The starting design is a nanobody directed at the S-adenosylmethionine decarboxylase proenzyme of a Candidatus Aenigmatarchaeota archaeon. All structures and outcomes here are computed predictions, judged at the interface, and none is measured.

Target: MKRKPGTHILVEMYGCDEKKIDDIFFVKKVFRKAIKESGLKSLKSVFYKFNPQGITGVALLTSSHISIHTWPEYRVLFLDIFACDERKKAIKAMEVFLKEFQPKRYKKKILSRGYIYQR

Starting nanobody: QVQLVETGGGLVQAGGSLRLSCATSGFTISDNVVGWYRQAPGKERELVASIFFTGSTYYADSVKGRFTISRDNAKNTISLEMNSLKPDDTAVYYCNIVPDIDGGGGNWGQGTQVTVSS

Predicted structure:
Amino acid sequence: MKRKPGTHILVEMYGCDEKKIDDIFFVKKVFRKAIKESGLKSLKSVFYKFNPQGITGVALLTSSHISIHTWPEYRVLFLDIFACDERKKAIKAMEVFLKEFQPKRYKKKILSRGYIYQR
Amino acid sequence: QVQLVETGGGLVQAGGSLRLSCATSGFTISDNVVGWYRQAPGKERELVASIFFTGSTYYADSVKGRFTISRDNAKNTISLEMNSLKPDDTAVYYCNIVPDIDGGGGNWGQGTQVTVSS
């Protein structure tokens, strides 16, 4: 039987606190919390703070990734979570991001990706 | 279409309890972040409690330990159990989903009045 092992969660958050989404320490803290509470495992992460504002970050996980782009001037952020065979963990990670950033509005899309035969 | 109808409000003495209910239709509860809000006269509407996709919850500091949000996906209902009520809890209570960018879930219902007397 075939199955789709990849879960790809795309999130747009609107009306975020401008200061929180421009605070590289807060963003890193949210990443650590989301990874810990979801049960995903981190290998490496890279975060870059732009001048005058904005953050891009990526966490490389054992079979997945989390990436973020923040646009403080519009109070918006974009979040990607990709996880292989760990759908519940990916959804839990998304919950942590939503709780910590408290957007006024958000949009999410959850995609099932890939195509493999089970032996 | 999305519909949310609040019931269960009323007059209660301080220290008492009420259970609010939200009947929902037009969406899947577990696919959304759903919450209870309240608005007292002259104040902005505030989020009181929410329940997330996997069932984890959030509570405002003013109600933590006294209020419990729950959902029943099969019955399409969301509930707020309110204990140890205080006069400051007096407000119209609303349930709603967190709206997306296209405005889904941003329409408020009539709400249900909760009045706590001293």
């Amino acid at each position: 039987m075939k199955r789709k092992p990849g879960t790809h969660i795309l999130v747009e958050m609107y009306g975020c606190d401008e200061k929180k989404i421009d605070d590289i320490f807060f963003v890193k803290k949210v990443f650590r919390k989301a990874i810990k509470e979801s049960g995903l495992k981190s290998l490496k992460s890279v975060f870059y703070k732009f001048n005058p504002q904005g953050i891009t970050g990526v966490a490389l996980l054992t079979s997945s990734h989390i990436s973020i782009h923040t646009w403080p001037e519009y109070r918006v952020l974009f979040l990607d979570i990709f996880a292989c065979d760990e759908r519940k963990k990916a959804i839990k990670a998304m919950e942590v991001f939503l709780k910590e950033f408290q957007p006024k509005r958000y949009k999410k899309k959850i995609l099932s990706r890939g195509y493999i035969y089970q032996r | 279409q999305v519909q949310l109808v609040e019931t269960g409000g009323g007059l209660v003495q301080a220290g008492g309890s009420l259970r609010l209910s939200c009947a929902t239709s037009g969406f899947t509860i577990s696919d959304n972040v759903v919450g209870w809000y309240r608005q007292a006269p002259g104040k902005e509407r505030e989020l009181v409690a929410s329940i997330f996709f996997t069932g984890s919850t959030y509570y405002a500091d003013s109600v933590k330990g006294r209020f419990t949000i729950s959902r029943d996906n099969a019955k399409n209902t969301i509930s707020l159990e309110m204990n140890s009520l205080k006069p400051d809890d007096t407000a119209v209570y609303y349930c709603n989903i967190v709206p997306d960018i296209d405005g889904g879930g941003g329409n408020w219902g009539q709400g249900t009045q909760v009045t706590v007397s001293s």

Residues are numbered sequentially along each chain, not by an antibody scheme. The binder's CDR2 rests on a target helix, with F52 and F53 packed around target E95 and L98, and T54, S56 and T57 supplying hydrogen bonds. CDR1 and CDR3 meet the neighbouring strand, where binder D31, V33 and P99 hydrogen-bond through the backbone to target K108 or Y106, and binder D102 pairs with target K107.

## Mutant 1: F52->G

With F52->G in CDR2, predicted affinity decreases sharply. The phenylalanine lies against target E95, L98 and K99. Glycine has no side chain to cover that surface, which probably explains why no reliable pose emerges.

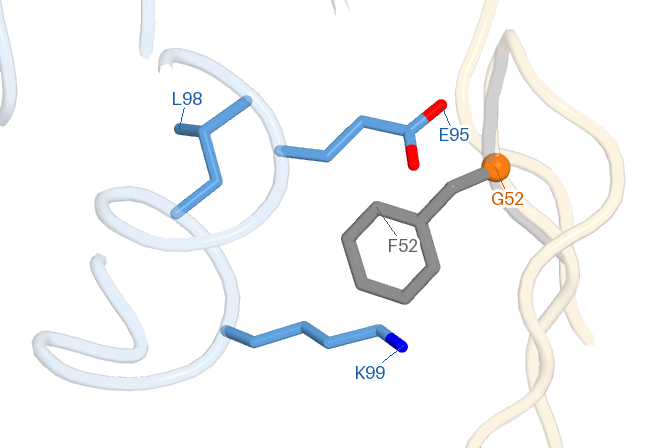
F52->G overlaid on the earlier pose near target E95, L98 and K99, with the old side chain gray, the new residue orange and target residues blue. Here and below, any dashes link polar atoms that lie close in one sampled model; the discussion ignores those that don't recur across predictions.

## Mutant 2: D31->S, F52->M, S56->G

Together, D31->S, F52->M and S56->G are far inferior by the score, and the binder's placement is uncertain. In the baseline, D31 bonds through its backbone to target K108, and S56 bonds to target E95 and K99. Flexible methionine may replace the F52 ring poorly, but the three effects cannot be separated.

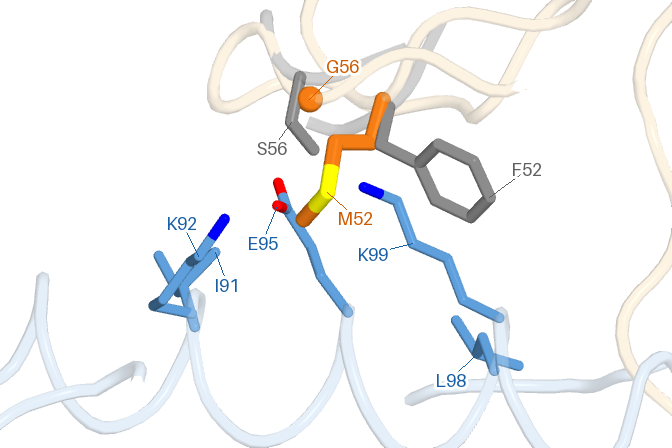
F52->M and S56->G overlaid on the earlier pose, beside target E95, L98 and K99.

## Mutant 3: F52->M, S56->L, V98->Y

The combination of F52->M, S56->L and V98->Y is predicted to bind much worse, with no dependable pose. It removes both the ring and the hydroxyl that face the target helix, and enlarges the CDR3 residue touching target Y106. Any of these could contribute.

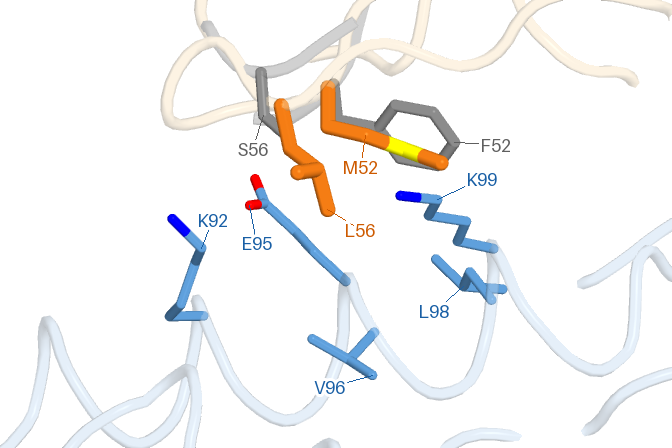
F52->M and S56->L near target E95, L98 and K99.

## Mutant 4: D100->Y

D100->Y in CDR3 is expected to reduce affinity greatly. The aspartate only grazes target R105 and Y106, so its contacts do not explain why the model can no longer place the binder reliably.

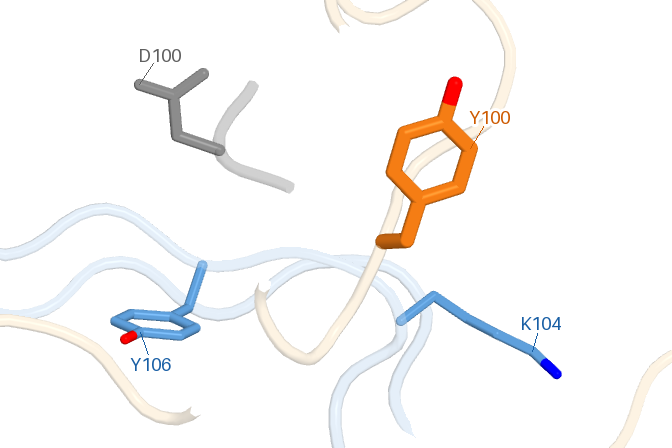
D100->Y overlaid on the earlier pose, near target K104 and Y106.

## Mutant 5: F53->H

On changing F53->H, the modelled interface deteriorates severely and the pose becomes doubtful. F53 nestles among target I91, M94, E95, L98 and K108. Histidine keeps a ring, but is probably too small and polar for this largely hydrophobic patch.

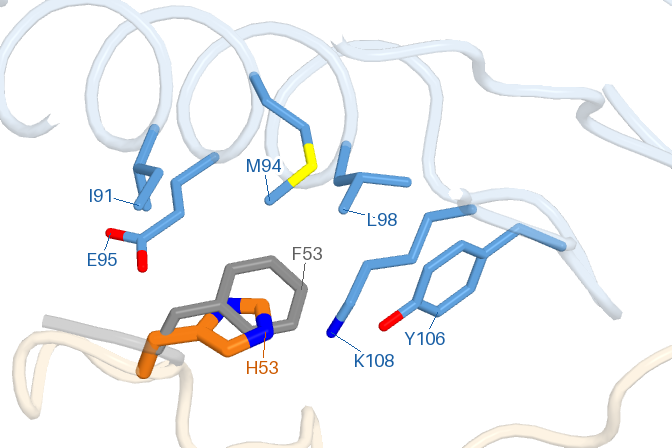
F53->H among target I91, M94, E95, L98, Y106 and K108.

## Mutant 6: F52->N

F52->N is far inferior by the score and yields no trustworthy pose. A short amide presumably cannot replace the ring's broad contact with target L98 and the aliphatic stems of E95 and K99.

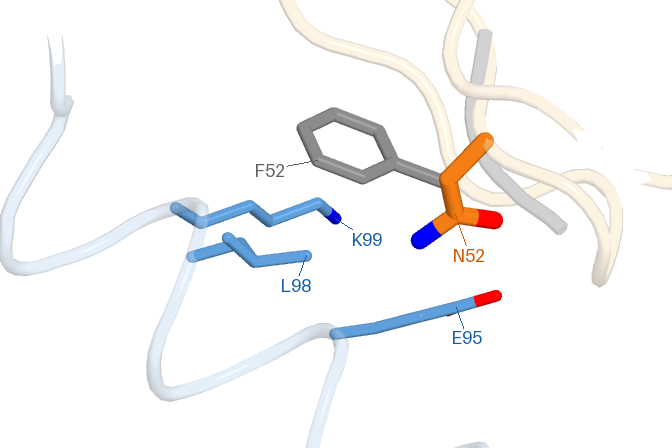
F52->N overlaid on the earlier pose, facing target E95, L98 and K99.

## Mutant 7: S56->G

Predicted affinity increases with S56->G alone, and this becomes the baseline. Serine's hydrogen bonds to target E95 and K99 give way to a backbone bond to E95, while binder T54 gains packing against target K92. Glycine may let the loop settle more snugly on the helix.

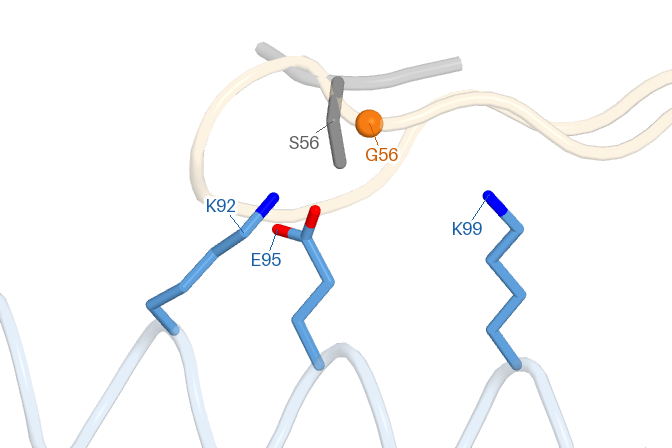
S56->G beside target K92, E95 and K99.

## Mutant 8: F52->L, G56->T, D100->L

With F52->L, G56->T and D100->L, the binder is predicted to bind far worse and has no convincing pose. Leucine is hydrophobic but lacks the flat face of F52, and threonine adds a branch where G56 bonds to target E95. The peripheral change at binder position 100 may also matter.

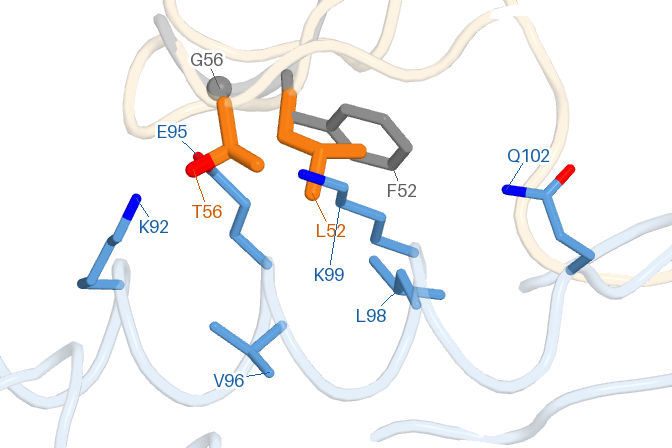
F52->L and G56->T overlaid on the earlier pose, near target E95, L98 and K99.

## Mutant 9: D102->A

D102->A in CDR3 is expected to reduce affinity markedly. The salt bridge to target K107 disappears, and alanine makes no lasting target contact. The cause could be that bridge or, more generally, the loss of negative charge near a lysine-rich strand.

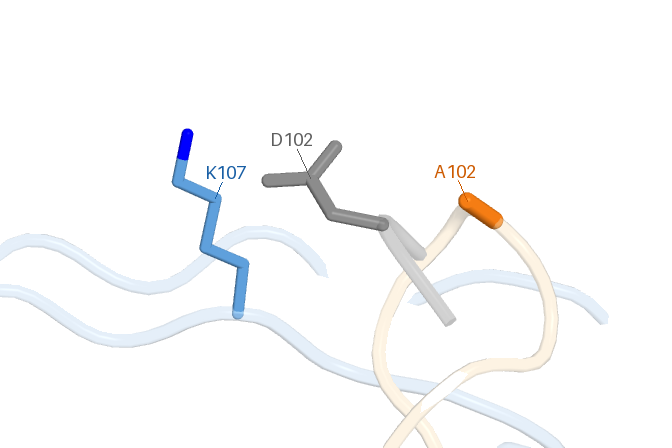
D102->A near target K107.

## Mutant 10: V33->I, F52->Y, I101->A

The modelled interface improves with V33->I, F52->Y and I101->A, and all three enter the baseline. Binder I33 loses valine's backbone bond to target Y106, but still packs there and now reaches target L98. Y52 keeps the ring's contacts and adds a hydrogen bond to target Q102. A101 still touches target Y14 and gains a backbone-to-backbone bond with Y106. Each may help, but none is tested alone.

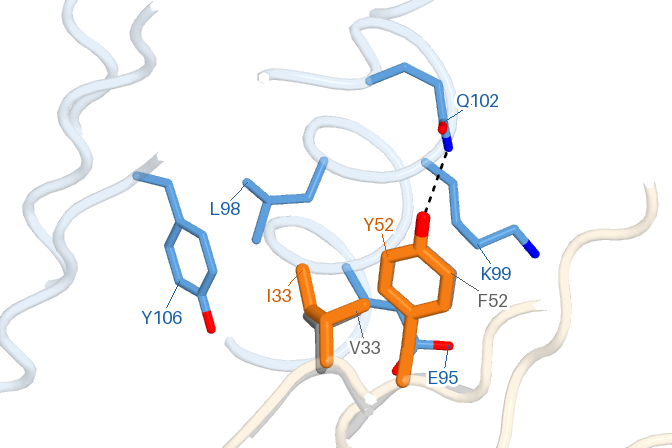
F52->Y and V33->I with target E95, L98, K99, Q102 and Y106.

## Mutant 11: F53->V, G56->T, V98->G

Predicted affinity decreases steeply for F53->V, G56->T and V98->G, leaving the pose unresolved. Two changes shrink side chains that pack on the target, F53 at the hydrophobic patch and V98 at Y106, while threonine may crowd CDR2. Their separate costs are unknown.

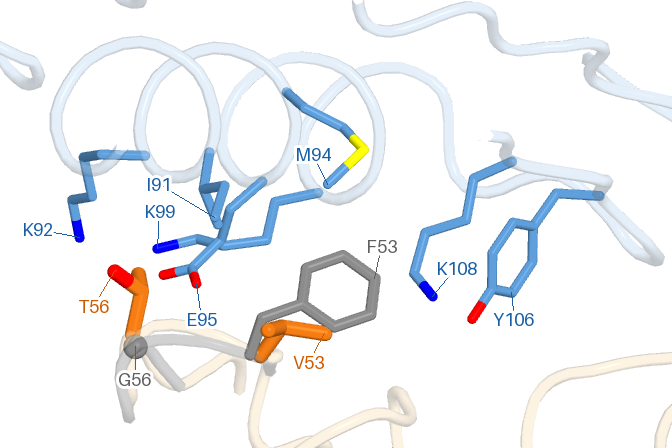
F53->V and G56->T overlaid on the earlier pose, near target M94, E95, K99 and Y106.

## Mutant 12: T57->S, V98->L, D102->E

The set T57->S, V98->L and D102->E is superior by the score and is carried forward. Binder L98 reaches target K104 as well as Y106. Elsewhere, binder F53 regains contact with target I91, and A101 adds a backbone bond to target R105.

These gains seem to outweigh two losses: S57 gives up the backbone bond to target K99, and E102 holds no steady contact. The K107 salt bridge is therefore dispensable here, although the negative charge remains.

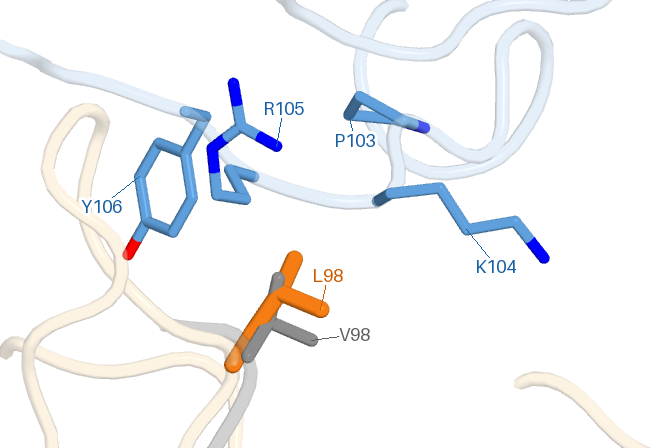
V98->L beside target P103, K104, R105 and Y106.

## Mutant 13: F53->M

F53->M is predicted to bind much worse, with no credible pose. In the baseline, the ring touches target I91, M94, E95, L98, Y106 and K108. Methionine is also hydrophobic, so the patch seems to need phenylalanine's broad, rigid shape too.

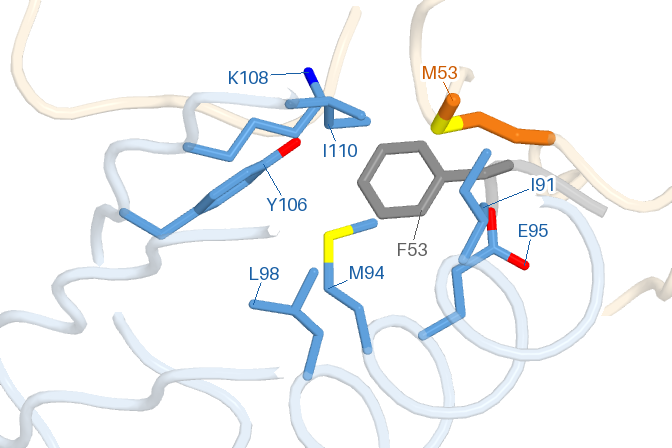
F53->M among target I91, M94, L98, Y106 and K108.

## Mutant 14: D31->G, D100->S, G103->F

Under D31->G, D100->S and G103->F, the modelled interface deteriorates. Binder G31 keeps the backbone bond to target K108 and S100 packs against target Y106, but F103 finds no stable partner. Binder F53 loses target I91, and A101 loses target Y14 and R105. A shifted CDR3 or the removal of two acidic residues could be responsible.

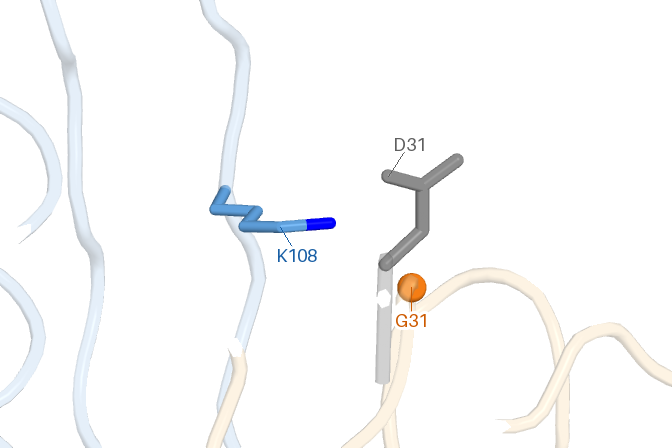
D31->G next to target K108.

## Mutant 15: L98->F

L98->F in CDR3 is expected to reduce affinity. The ring adds target P103 to leucine's contacts with K104 and Y106, and binder E102 forms a salt bridge with target K107. However, binder A101 loses its backbone bond to target R105, suggesting that the extra bulk disturbs the loop's fit along the strand.

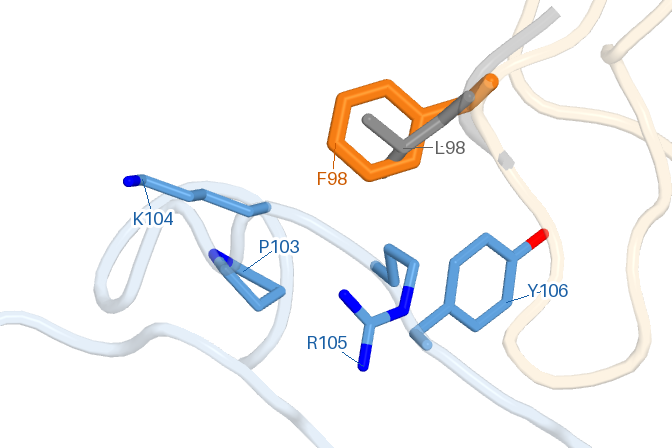
L98->F beside target P103, K104, R105 and Y106.

## Mutant 16: Y52->D

With Y52->D, predicted affinity decreases drastically and the binder adopts a different pose. Tyrosine's packing on the helix and its bond to target Q102 are gone, and the aspartate pairs with target R75 instead. A short acid is probably ill suited to the original site beside target E95 and L98.

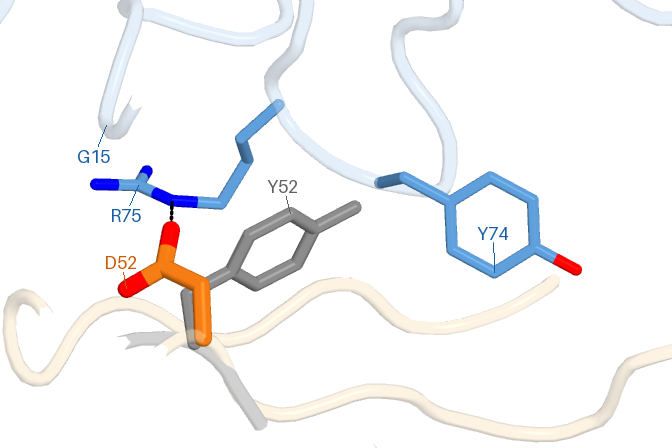
Y52->D near target G15, Y74 and R75, with the old binder overlaid on the new pose.

## The resulting design

Mutant 12 is the best overall, with a confidently modelled interface, and is predicted to bind far better than the start. It carries V33->I, F52->Y, S56->G, T57->S, V98->L, I101->A and D102->E.

Final nanobody: QVQLVETGGGLVQAGGSLRLSCATSGFTISDNIVGWYRQAPGKERELVASIYFTGGSYYADSVKGRFTISRDNAKNTISLEMNSLKPDDTAVYYCNILPDAEGGGGNWGQGTQVTVSS

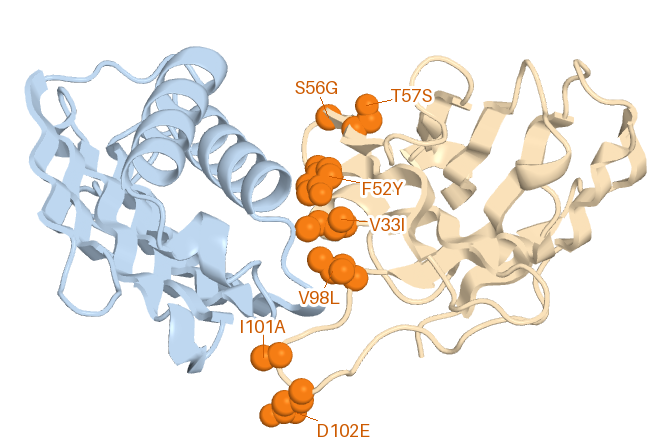
The final complex, with the target pale blue, the binder pale orange and side chains that differ from the start as orange spheres.

## What the target wants

Against the target helix, the predictions favor two aromatic residues in CDR2: phenylalanine at 53 for the patch around target I91, M94 and L98, and tyrosine or phenylalanine at 52, with tyrosine also reaching target Q102. Binder T54 and a glycine at 56 supply hydrogen bonds to target E95.

Along the strand, they favor medium aliphatic side chains at binder positions 33 and 98, packed on target Y106. They also favor backbone bonds from binder D31, P99 and A101 to target K108, Y106 and R105, and an acidic residue at binder position 102, even without a steady salt bridge.

The changes to avoid are non-aromatic residues at binder position 52, any tested replacement of F53, aromatic bulk at 98 or 100, and alanine at 102. Extra contacts appear to be worth little when they cost CDR3 a backbone bond to the strand.